An antibody against this site has to handle two kinds of chemistry at once: exposed strands, whose backbone needs hydrogen-bond partners, and a surrounding mix of hydrophobic and acidic side chains. The target was the sulfate permease and related transporter (MFS superfamily) from Gynuella sunshinyii, possibly just one domain of it.

Target sequence: MGNTFNVPCPEMMGINNVDEIKNLLTEAIDSHSDIALQLASVNKIDTTAVQLLIALKQKLESQNNRLILSEPSEQVLKVVKLLGVNTLLGLVD

Starting Fv: VH: QVQLQQPGTELVNPGASLKMSCKTSGYTFTSYFIHWVKQTPGQGLEWIGAIYPGSGSTSYSQKFKGKATLTTDTSSSTAYMQLSSLTSEDSAVYYCARSTNVALDYWGQGTSVTVSS VL: QIVLTQSPSSLAVSVGEKVTLSCKSSQSLLIKAIKKNLLAWYQQKSGRSPKLLLHWASKRASGVPDRFTGSGSGTDFTLTISSVKAEDLAVYYCQQSVFDPWTFGGGTKLEIK

A model of the two together, with the target as the first chain:
């Protein structure tokens, strides 16, 4: 406890780079730490990526670790809110 | 523009507690971590901890667990750090800073704390 | 925790000279999946708060002159000032943000002859 692994996300998060996203999330899970995803650079996100974030959150919680989404852009917030998962992901309405 | 405003100086008695403020403006307070950093001439820059105002989640350096408590007031966009059981070793400059891309891009001006000897 | 060791502890140079500052980490700062290093550099002038110079080891923050460049990966990092100016008198710190606790190097004091 006391370790948070900080993981910066790429500018595009979606079907076209799903392997990169999966590798990033695997590296996060393998850290065995709380995870802070840094979303400052993310300017486009699709449904596939949001589903992966939800799966990451559930996996981390099963291990008693937290997921924190930091610096979500207006576009990320819009997509997450449109999908109705903003509260699930710990983001304000 | 992004600003983090801190009081300039605090003079306190040994054994007391001190709660210092970091008032922010110019950005969405709940979307960024606020970090606290101690600076002394002999020990340089030391990370105290961070708080995410959107959830209240905190992380502390082990050295400062039990010494520092981080809180926020989202209605006033203000972060706070409380230091307990003050000693002369707590005399330092304390900064609050916002992070972006896991770097500290905006810093307060610092609060100079002097614990009277 | 991750220890950052900066060298030299201080140096003095003339205006116009090239300066190279070292930061070495006890652990790799590379996030493999994205090939990015979570290493930042700060400049602190006397009486002032630190100012972010570089993040991602090599990306300049907004408004930072291009004479400041960063390089390195993994455990060995360098800040280079290609032609030092008088206003570069400061202490320079490196900092890692891969894991909490975030840690800083001990600093390098740059003096102008």
């Amino acid at each position: 406890m006391g370790n948070t692994f900080n993981v910066p996300c790429p500018e595009m998060m979606g079907i076209n780079n799903v392997d990169e996203i999966k590798n990033l999330l695997t590296e996060a899970i393998d850290s065995h730490s709380d995870i802070a995803l840094q979303l400052a650079s993310v300017n486009k996100i699709d449904t596939t990526a949001v589903q992966l974030l939800i799966a990451l959150k559930q996996k981390l919680e099963s291990q008693n670790n937290r997921l924190i989404l930091s610096e979500p852009s207006e576009q990320v917030l819009k997509v997450v809110k449109l999908l109705g998962v903003n509260t699930l992901l710990g983001l304000v309405d | 523009q992004v600003q983090l405003q801190q009081p300039g100086t605090e003079l306190v008695n040994p054994g007391a507690s001190l709660k210092m403020s970091c008032k922010t403006s110019g950005y969405t307070f709940t979307s960024y971590f606020i970090h606290w950093v101690k600076q002394t001439p002999g020990q340089g820059l030391e990370w105290i901890g961070a708080i995410y105002p959107g959830s209240g989640s905190t992380s502390y350096s082990q050295k400062f667990k039990g010494k520092a408590t981080l809180t926020t007031d989202t209605s006033s966009s203000t972060a706070y750090m409380q230091l307990s059981s003050l000693t002369s070793e707590d005399s330092a400059v304390y900064y609050c800073a916002r992070s972006t891309n896991v770097a500290l891009d905006y810093w307060g001006q610092g609060t100079s704390v002097t614990v009277s000897s | 925790q991750i220890v950052l060791t900066q060298s030299p502890s201080s140096l003095a140079v003339s205006v116009g000279e090239k300066v190279t500052l070292s930061c070495k980490s006890s652990q790799s700062l590379l996030i493999k999946a994205i090939k990015k290093n979570l290493l930042a550099w700060y400049q602190q002038k006397s009486g002032r708060s630190p100012k972010l110079l570089l993040h991602w080891a090599s990306k300049r923050a907004s408004g930072v002159p291009d004479r400041f460049t960063g390089s390195g990966s993994g455990t060995d990092f360098t800040l280079t000032i290609s032609s030092v100016k008088a206003e570069d008198l400061a202490v320079y710190y490196c900092q890692q943000s891969v894991f909490d606790p975030w840690t800083f190097g001990g600093g390098t004091k740059l003096e102008i002859k």

All structures and binding effects here were computed, so however plausible, they remain unmeasured predictions. Numbering is sequential along each chain. Binder residues are marked HC (heavy chain) or LC (light chain), and unmarked residues belong to the target. Each round was compared with the template, meaning the best design up to that point.

Round 1 gave the binder HC S31Y, which was predicted to make it bind far better. The CDR-H1 serine had offered only a backbone hydrogen bond to E71. Tyrosine kept that bond and laid its ring against P72, L77, V92 and D93, while HC T30 gained a hydrogen bond to the V92 backbone. Covering this largely hydrophobic patch probably explained the gain, and the variant became the template.

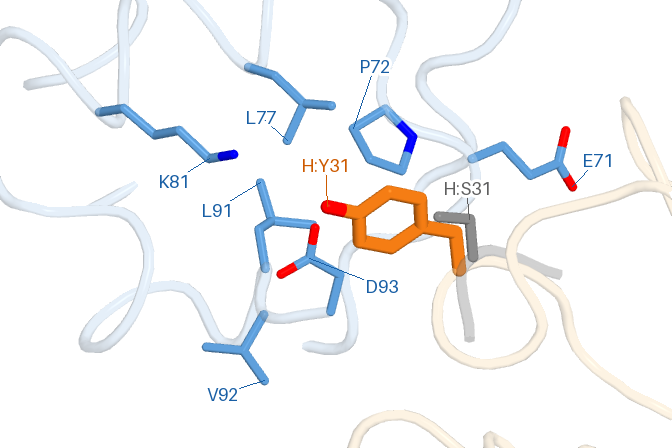
HC S31Y beside E71, P72, L77, V92 and D93, with the old side chain gray, the new one orange and target residues blue. Here and below, any dashes link polar atoms that lie close in one sampled model; the text follows the consensus of the predictions, so the two can differ.

In round 2, the HC S57D + HC T100N + LC I31E variant was predicted to bind far less tightly than the template. The original residues had hydrogen-bonded to R66, hydrogen-bonded to E71 and packed against F5, respectively. A carboxylate beside the F5 ring seemed a poor exchange for isoleucine, but the complex could not be modelled reliably, so no single cause could be identified.

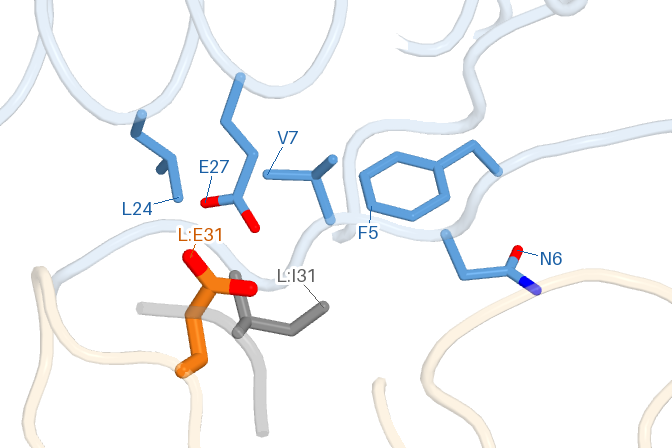
LC I31E with F5, N6, V7, L24 and E27.

The computed affinity of HC Y31Q + HC S57K + LC F99I came out far behind in round 3, with no trustworthy placement of the binder. The substitutions removed the ring covering P72 and L77, put a positive charge where serine had bonded to R66, and took away the CDR-L3 phenylalanine that lay against N3, F5 and S31. Any of these could have hurt.

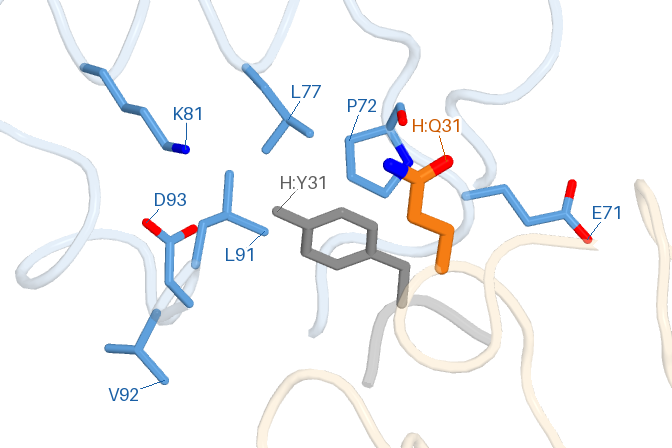
HC Y31Q with E71, P72, L77 and V92.

With LC D100S + LC P101N + LC W102Y, the round 4 binder was expected to bind about as avidly as the template. Serine preserved the backbone pairing with T4 but dropped the aspartate's hydrogen bond to N6. Asparagine reached N3, where proline had made no lasting contact, and both aromatics at LC 102 only grazed N6. HC T58 also lost its backbone bond to R66. Gains and losses may have cancelled, and the template stayed.

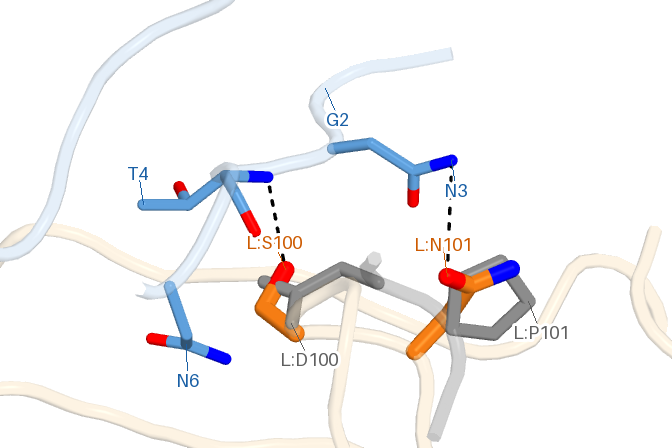
LC D100S + LC P101N with G2, N3, T4 and N6.

In round 5, LC L38I appeared highly detrimental to predicted binding. This CDR-L1 leucine had rested against P8, and its isomer yielded no dependable model of the complex. Isoleucine branches closer to the backbone, so shape presumably mattered more here than hydrophobicity alone.

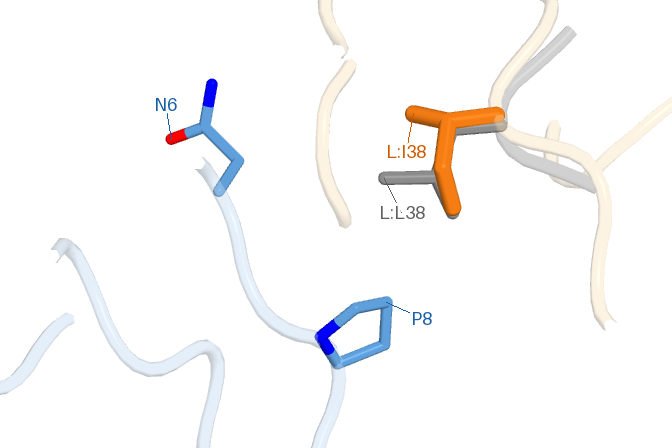
LC L38I with N6 and P8.

The LC D100N variant of round 6 probably bound far worse, by the prediction. Asparagine reproduced the aspartate's contacts with T4 and N6. Elsewhere, HC Y31 gained a hydrogen bond to D93 and HC T30 lost its bond to V92. These contacts did not explain so large a drop, and lost charge was an incomplete answer, since neutral serine had been tolerated in the round 4 combination.

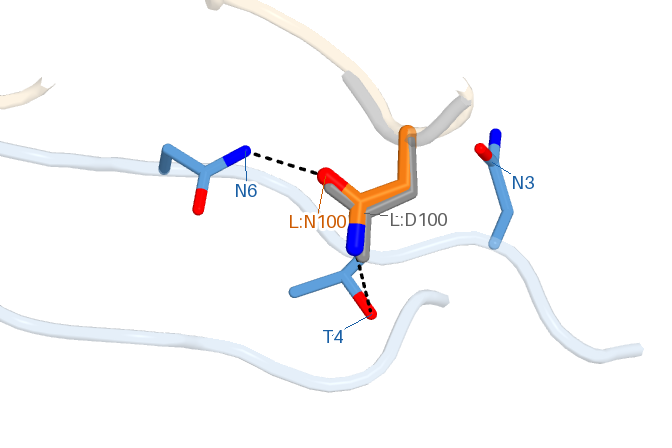
LC D100N with N3, T4 and N6.

Given HC F33A + HC S59Q + LC F99Q in round 7, the binder was predicted to bind far worse, and its position on the target became uncertain. HC F33 had covered A36, I68 and S70, LC F99 had lain against F5 and its neighbours, and HC S59 had only brushed T4. Losing both aromatic rings was the likeliest cause.

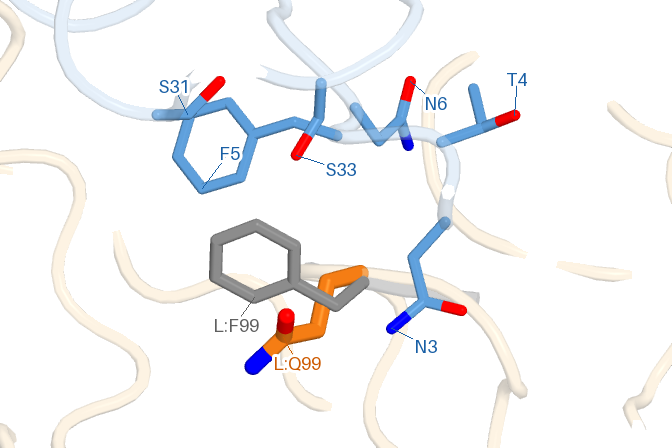
LC F99Q with N3, T4, F5 and S31.

Round 8 tested HC Y31R + LC K32H + LC F99V, which was modelled as binding far less tightly than the template. No reliable complex emerged. LC K32 had bonded to E27 through its backbone, which histidine could in principle also do. Suspicion therefore fell on the same pair of rings removed in round 3, though neither removal was isolated.

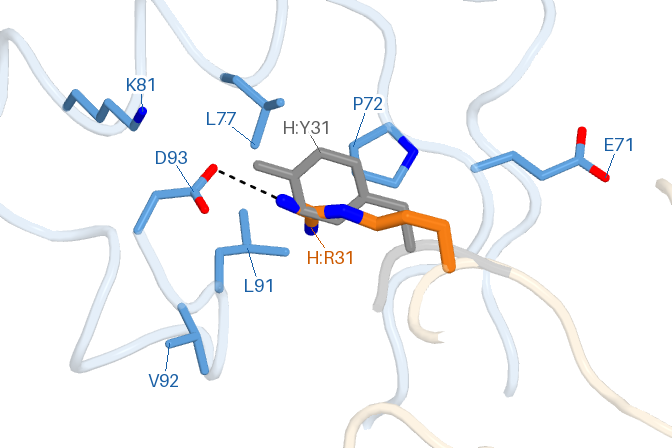
HC Y31R with E71, P72, L77, V92 and D93.

In round 9, the predicted affinity of HC T100S + LC I34T came out ahead, and both substitutions entered the template. Serine gave up the threonine's hydrogen bond to E71, while LC T34 only skimmed V7, P8, P10 and L24 where isoleucine had packed against P8. LC K36 settled against P8 and LC L38 against N6, but hydrogen bonds from HC N101 to S41 and LC D100 to N6 disappeared. The contacts offered no clear reason for the improvement.

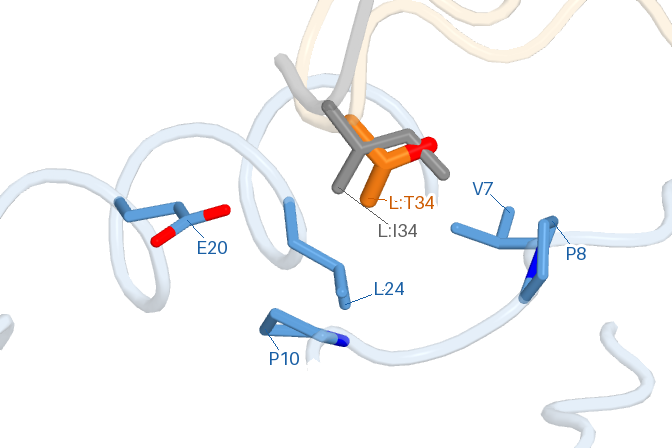
LC I34T with V7, P8, P10 and L24.

The round 10 binder, carrying HC V102Y, was expected to bind far less avidly than the template. This CDR-H3 valine had sat against N6, P8 and Q38. Tyrosine kept those contacts and added hydrogen bonds to the backbone of V7, A36 and Q38, but LC W56 lost its hold on P8. The ring may have been too bulky, or its hydroxyl too costly to strip of water.

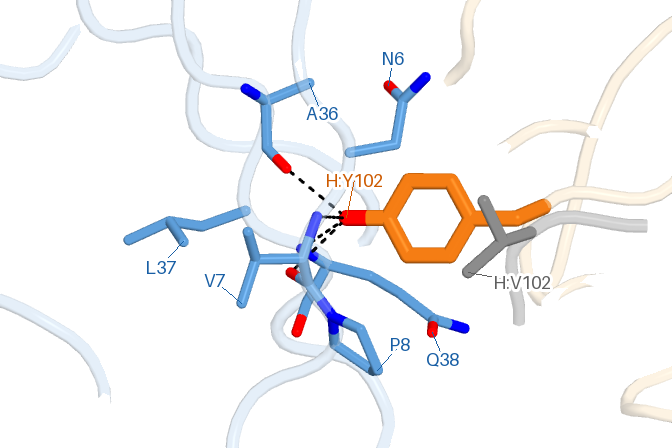
HC V102Y with N6, V7, P8, A36 and Q38.

In round 11, LC V98I appeared inconsequential for predicted binding and was not kept. Either residue packed against F5 and paired with the N6 backbone, so the extra carbon apparently had little to add. Nearby gains, including LC K32 packing against E27 and a restored bond from LC D100 to N6, made no evident difference.

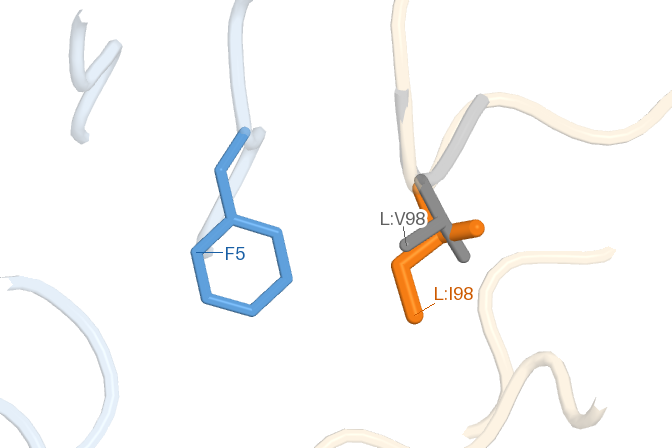
LC V98I with F5.

Round 12's HC S99N + HC S100R + LC I31V variant probably bound better, according to the prediction, and became the template. HC 99 stayed at the fringe of E71, while arginine packed against that glutamate, which serine had scarcely reached. Opposite charges may have helped, although no salt bridge was modelled. The shorter valine held F5 and added V7. Credit could not be divided among the substitutions.

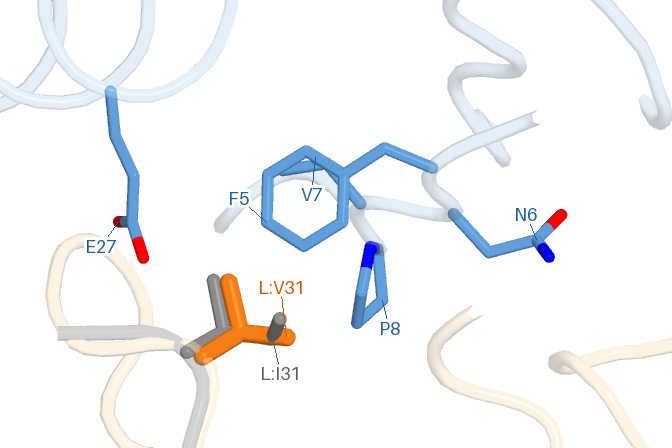
LC I31V with F5, N6, V7 and P8.

Round 13 gave the updated template HC V102Y, and the binder was predicted to bind worse. Tyrosine formed the same backbone hydrogen bonds as before. This time LC W56 kept its contact, but HC Y31 lost L91, HC S57 lost R66 and LC A33 lost N23. A penalty in both backgrounds suggested that fitting the ring disturbed the wider interface.

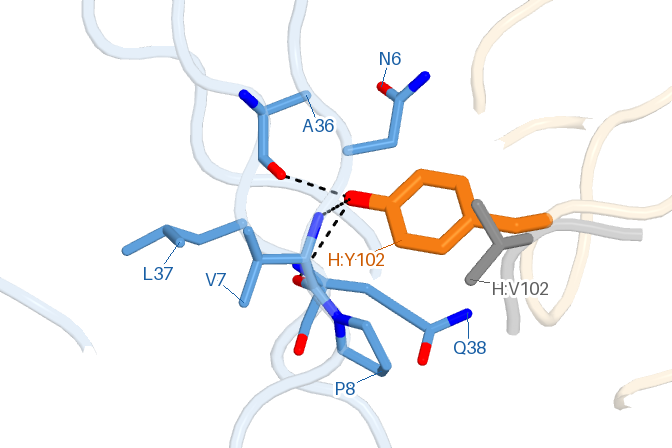
HC V102Y with N6, V7, P8 and Q38.

In round 14, the LC K32R + LC T34S + LC W56S variant was computed to bind about as tightly as the template, which was retained. Arginine kept the backbone bond to E27. LC S34 packed against P8 and bonded to its backbone, improving on threonine's light touch, whereas LC S56 gave up the CDR-L2 tryptophan's contact with that proline. One serine may have compensated for the other.

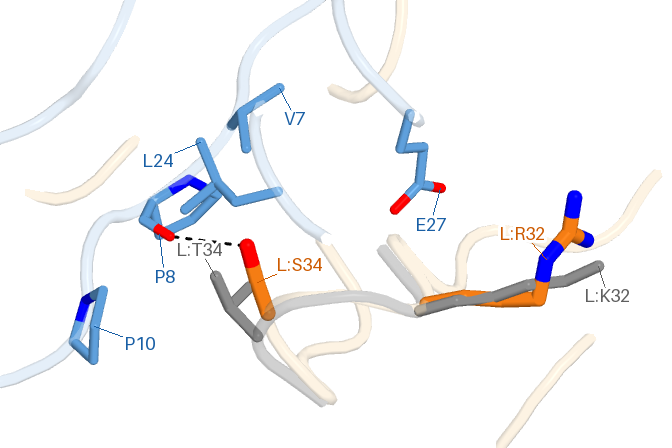
LC T34S + LC K32R with P8, P10, L24 and E27.

The modelled affinity of HC F33Y + HC T58F + LC D100E came out far behind in round 15. HC F58 kept the backbone bond to R66, and LC E100 kept the contacts with T4. HC Y33 held I68 and S70 but lost A36, while HC Y31 slipped off P72 and L91 and HC T30 let go of V92. The added hydroxyl may have shifted CDR-H1, though the other substitutions could not be excluded.

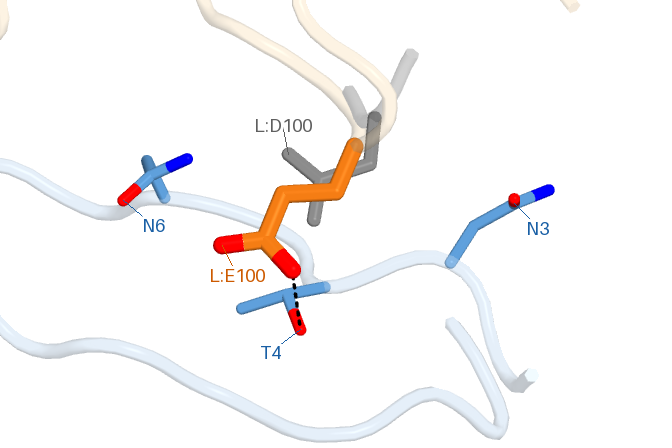
LC D100E with N3, T4 and N6.

With HC N101K + HC V102E + LC V98I, the round 16 binder was expected to bind more avidly than the template, and replaced it. Lysine preserved the backbone bond to E71 and added packing against A40. Glutamate gave up valine's contact with N6 but stayed against P8 and Q38, hydrogen-bonding to the latter. Its flexible side chain perhaps fitted where tyrosine's ring had not. LC I98 made the same contacts as valine and had been neutral in round 11, which pointed tentatively to the HC pair.

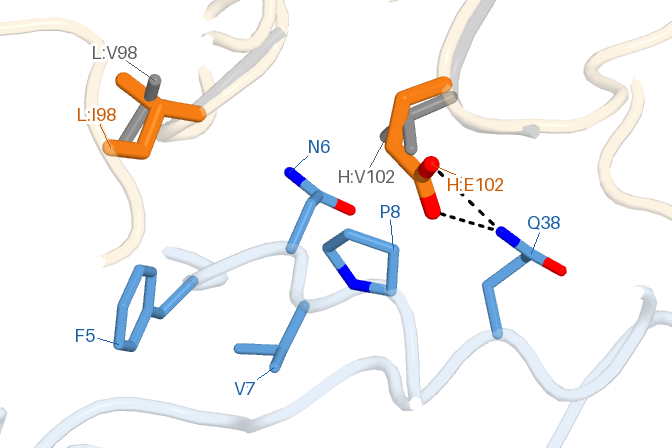
HC V102E + LC V98I with F5, N6, P8 and Q38.

In round 17, LC A33G + LC I98P appeared detrimental to predicted binding. The backbone bonds to E27 and N6 survived, but glycine lost the methyl that had touched N23 and L24, and proline no longer packed against F5. LC T34 also traded a hydrogen bond to P8 for packing. Backbone bonds alone apparently could not make up for the lost nonpolar contact.

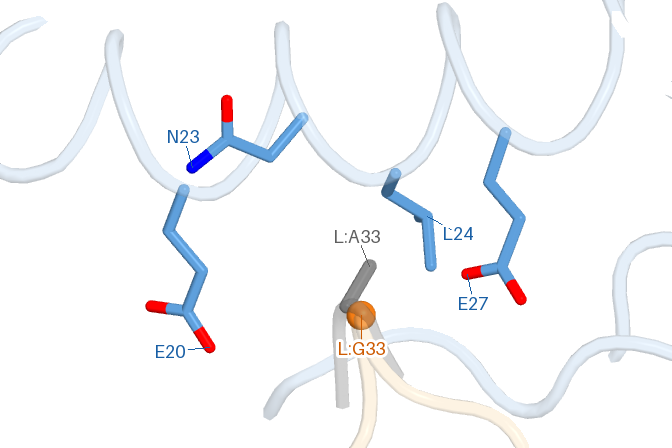
LC A33G with E20, N23, L24 and E27.

The HC Y52R + LC T34I + LC S97Y variant of round 18 was predicted to bind far worse, and it sat differently on the target. The CDR-H2 tyrosine had covered I68 and S70 and bonded to the L69 backbone. Arginine kept only I68 and lay near the like-charged R66. LC I34 moved from P8 to A55 and Q58, and LC Y97 merely grazed L88 where serine had bonded to N6. Repulsion or added bulk may have driven the shift, while isoleucine was a weaker suspect, having been present at the start.

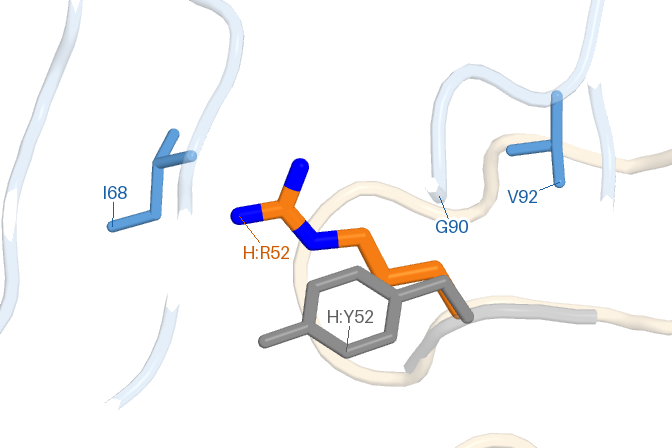
HC Y52R with I68, G90 and V92, the old binder overlaid on the new pose.

The best design was the round 16 template, which had a confidently modelled interface and was predicted to bind far better than the start. It carried HC S31Y + HC S99N + HC T100R + HC N101K + HC V102E + LC I31V + LC I34T + LC V98I.

Final Fv: VH: QVQLQQPGTELVNPGASLKMSCKTSGYTFTYYFIHWVKQTPGQGLEWIGAIYPGSGSTSYSQKFKGKATLTTDTSSSTAYMQLSSLTSEDSAVYYCARNRKEALDYWGQGTSVTVSS VL: QIVLTQSPSSLAVSVGEKVTLSCKSSQSLLVKATKKNLLAWYQQKSGRSPKLLLHWASKRASGVPDRFTGSGSGTDFTLTISSVKAEDLAVYYCQQSIFDPWTFGGGTKLEIK

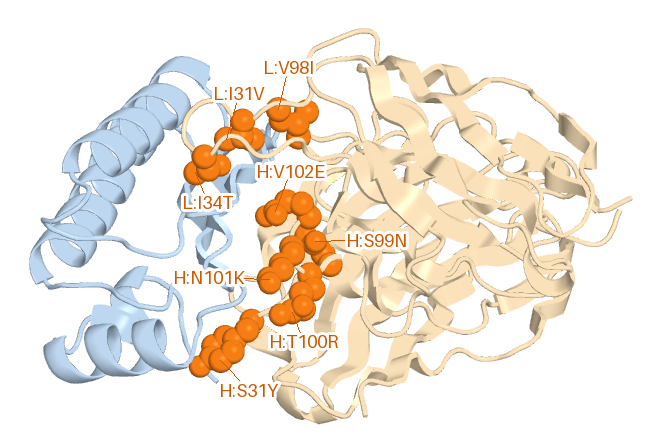
The whole final complex, with the target pale blue, the binder pale orange and side chains that differ from the start shown as orange spheres.

Most clearly, the predictions favored tyrosine at HC 31, over the P72, L77 and V92 patch, and leucine at LC 38, against P8. On evidence from combined substitutions, they also favored keeping the aromatics HC F33 and HC Y52 over I68 and S70, and LC F99 against F5. CDR-H3 did best with basic residues at HC 100 and HC 101, near E71, and glutamate at HC 102, facing Q38. The preferred light chain paired with the T4 and N6 backbone, kept aspartate at LC 100, placed valine or isoleucine against F5 at LC 31 and LC 98, and used alanine at LC 33 and a small hydroxyl side chain at LC 34.

The predictions argued against HC V102Y, LC L38I and LC D100N individually. Less certainly, they disfavored removing interface rings, trimming nonpolar contacts, or placing positive charge near R66. Neither extra hydrogen bonds nor a conservative-looking substitution guaranteed good predicted binding at this site.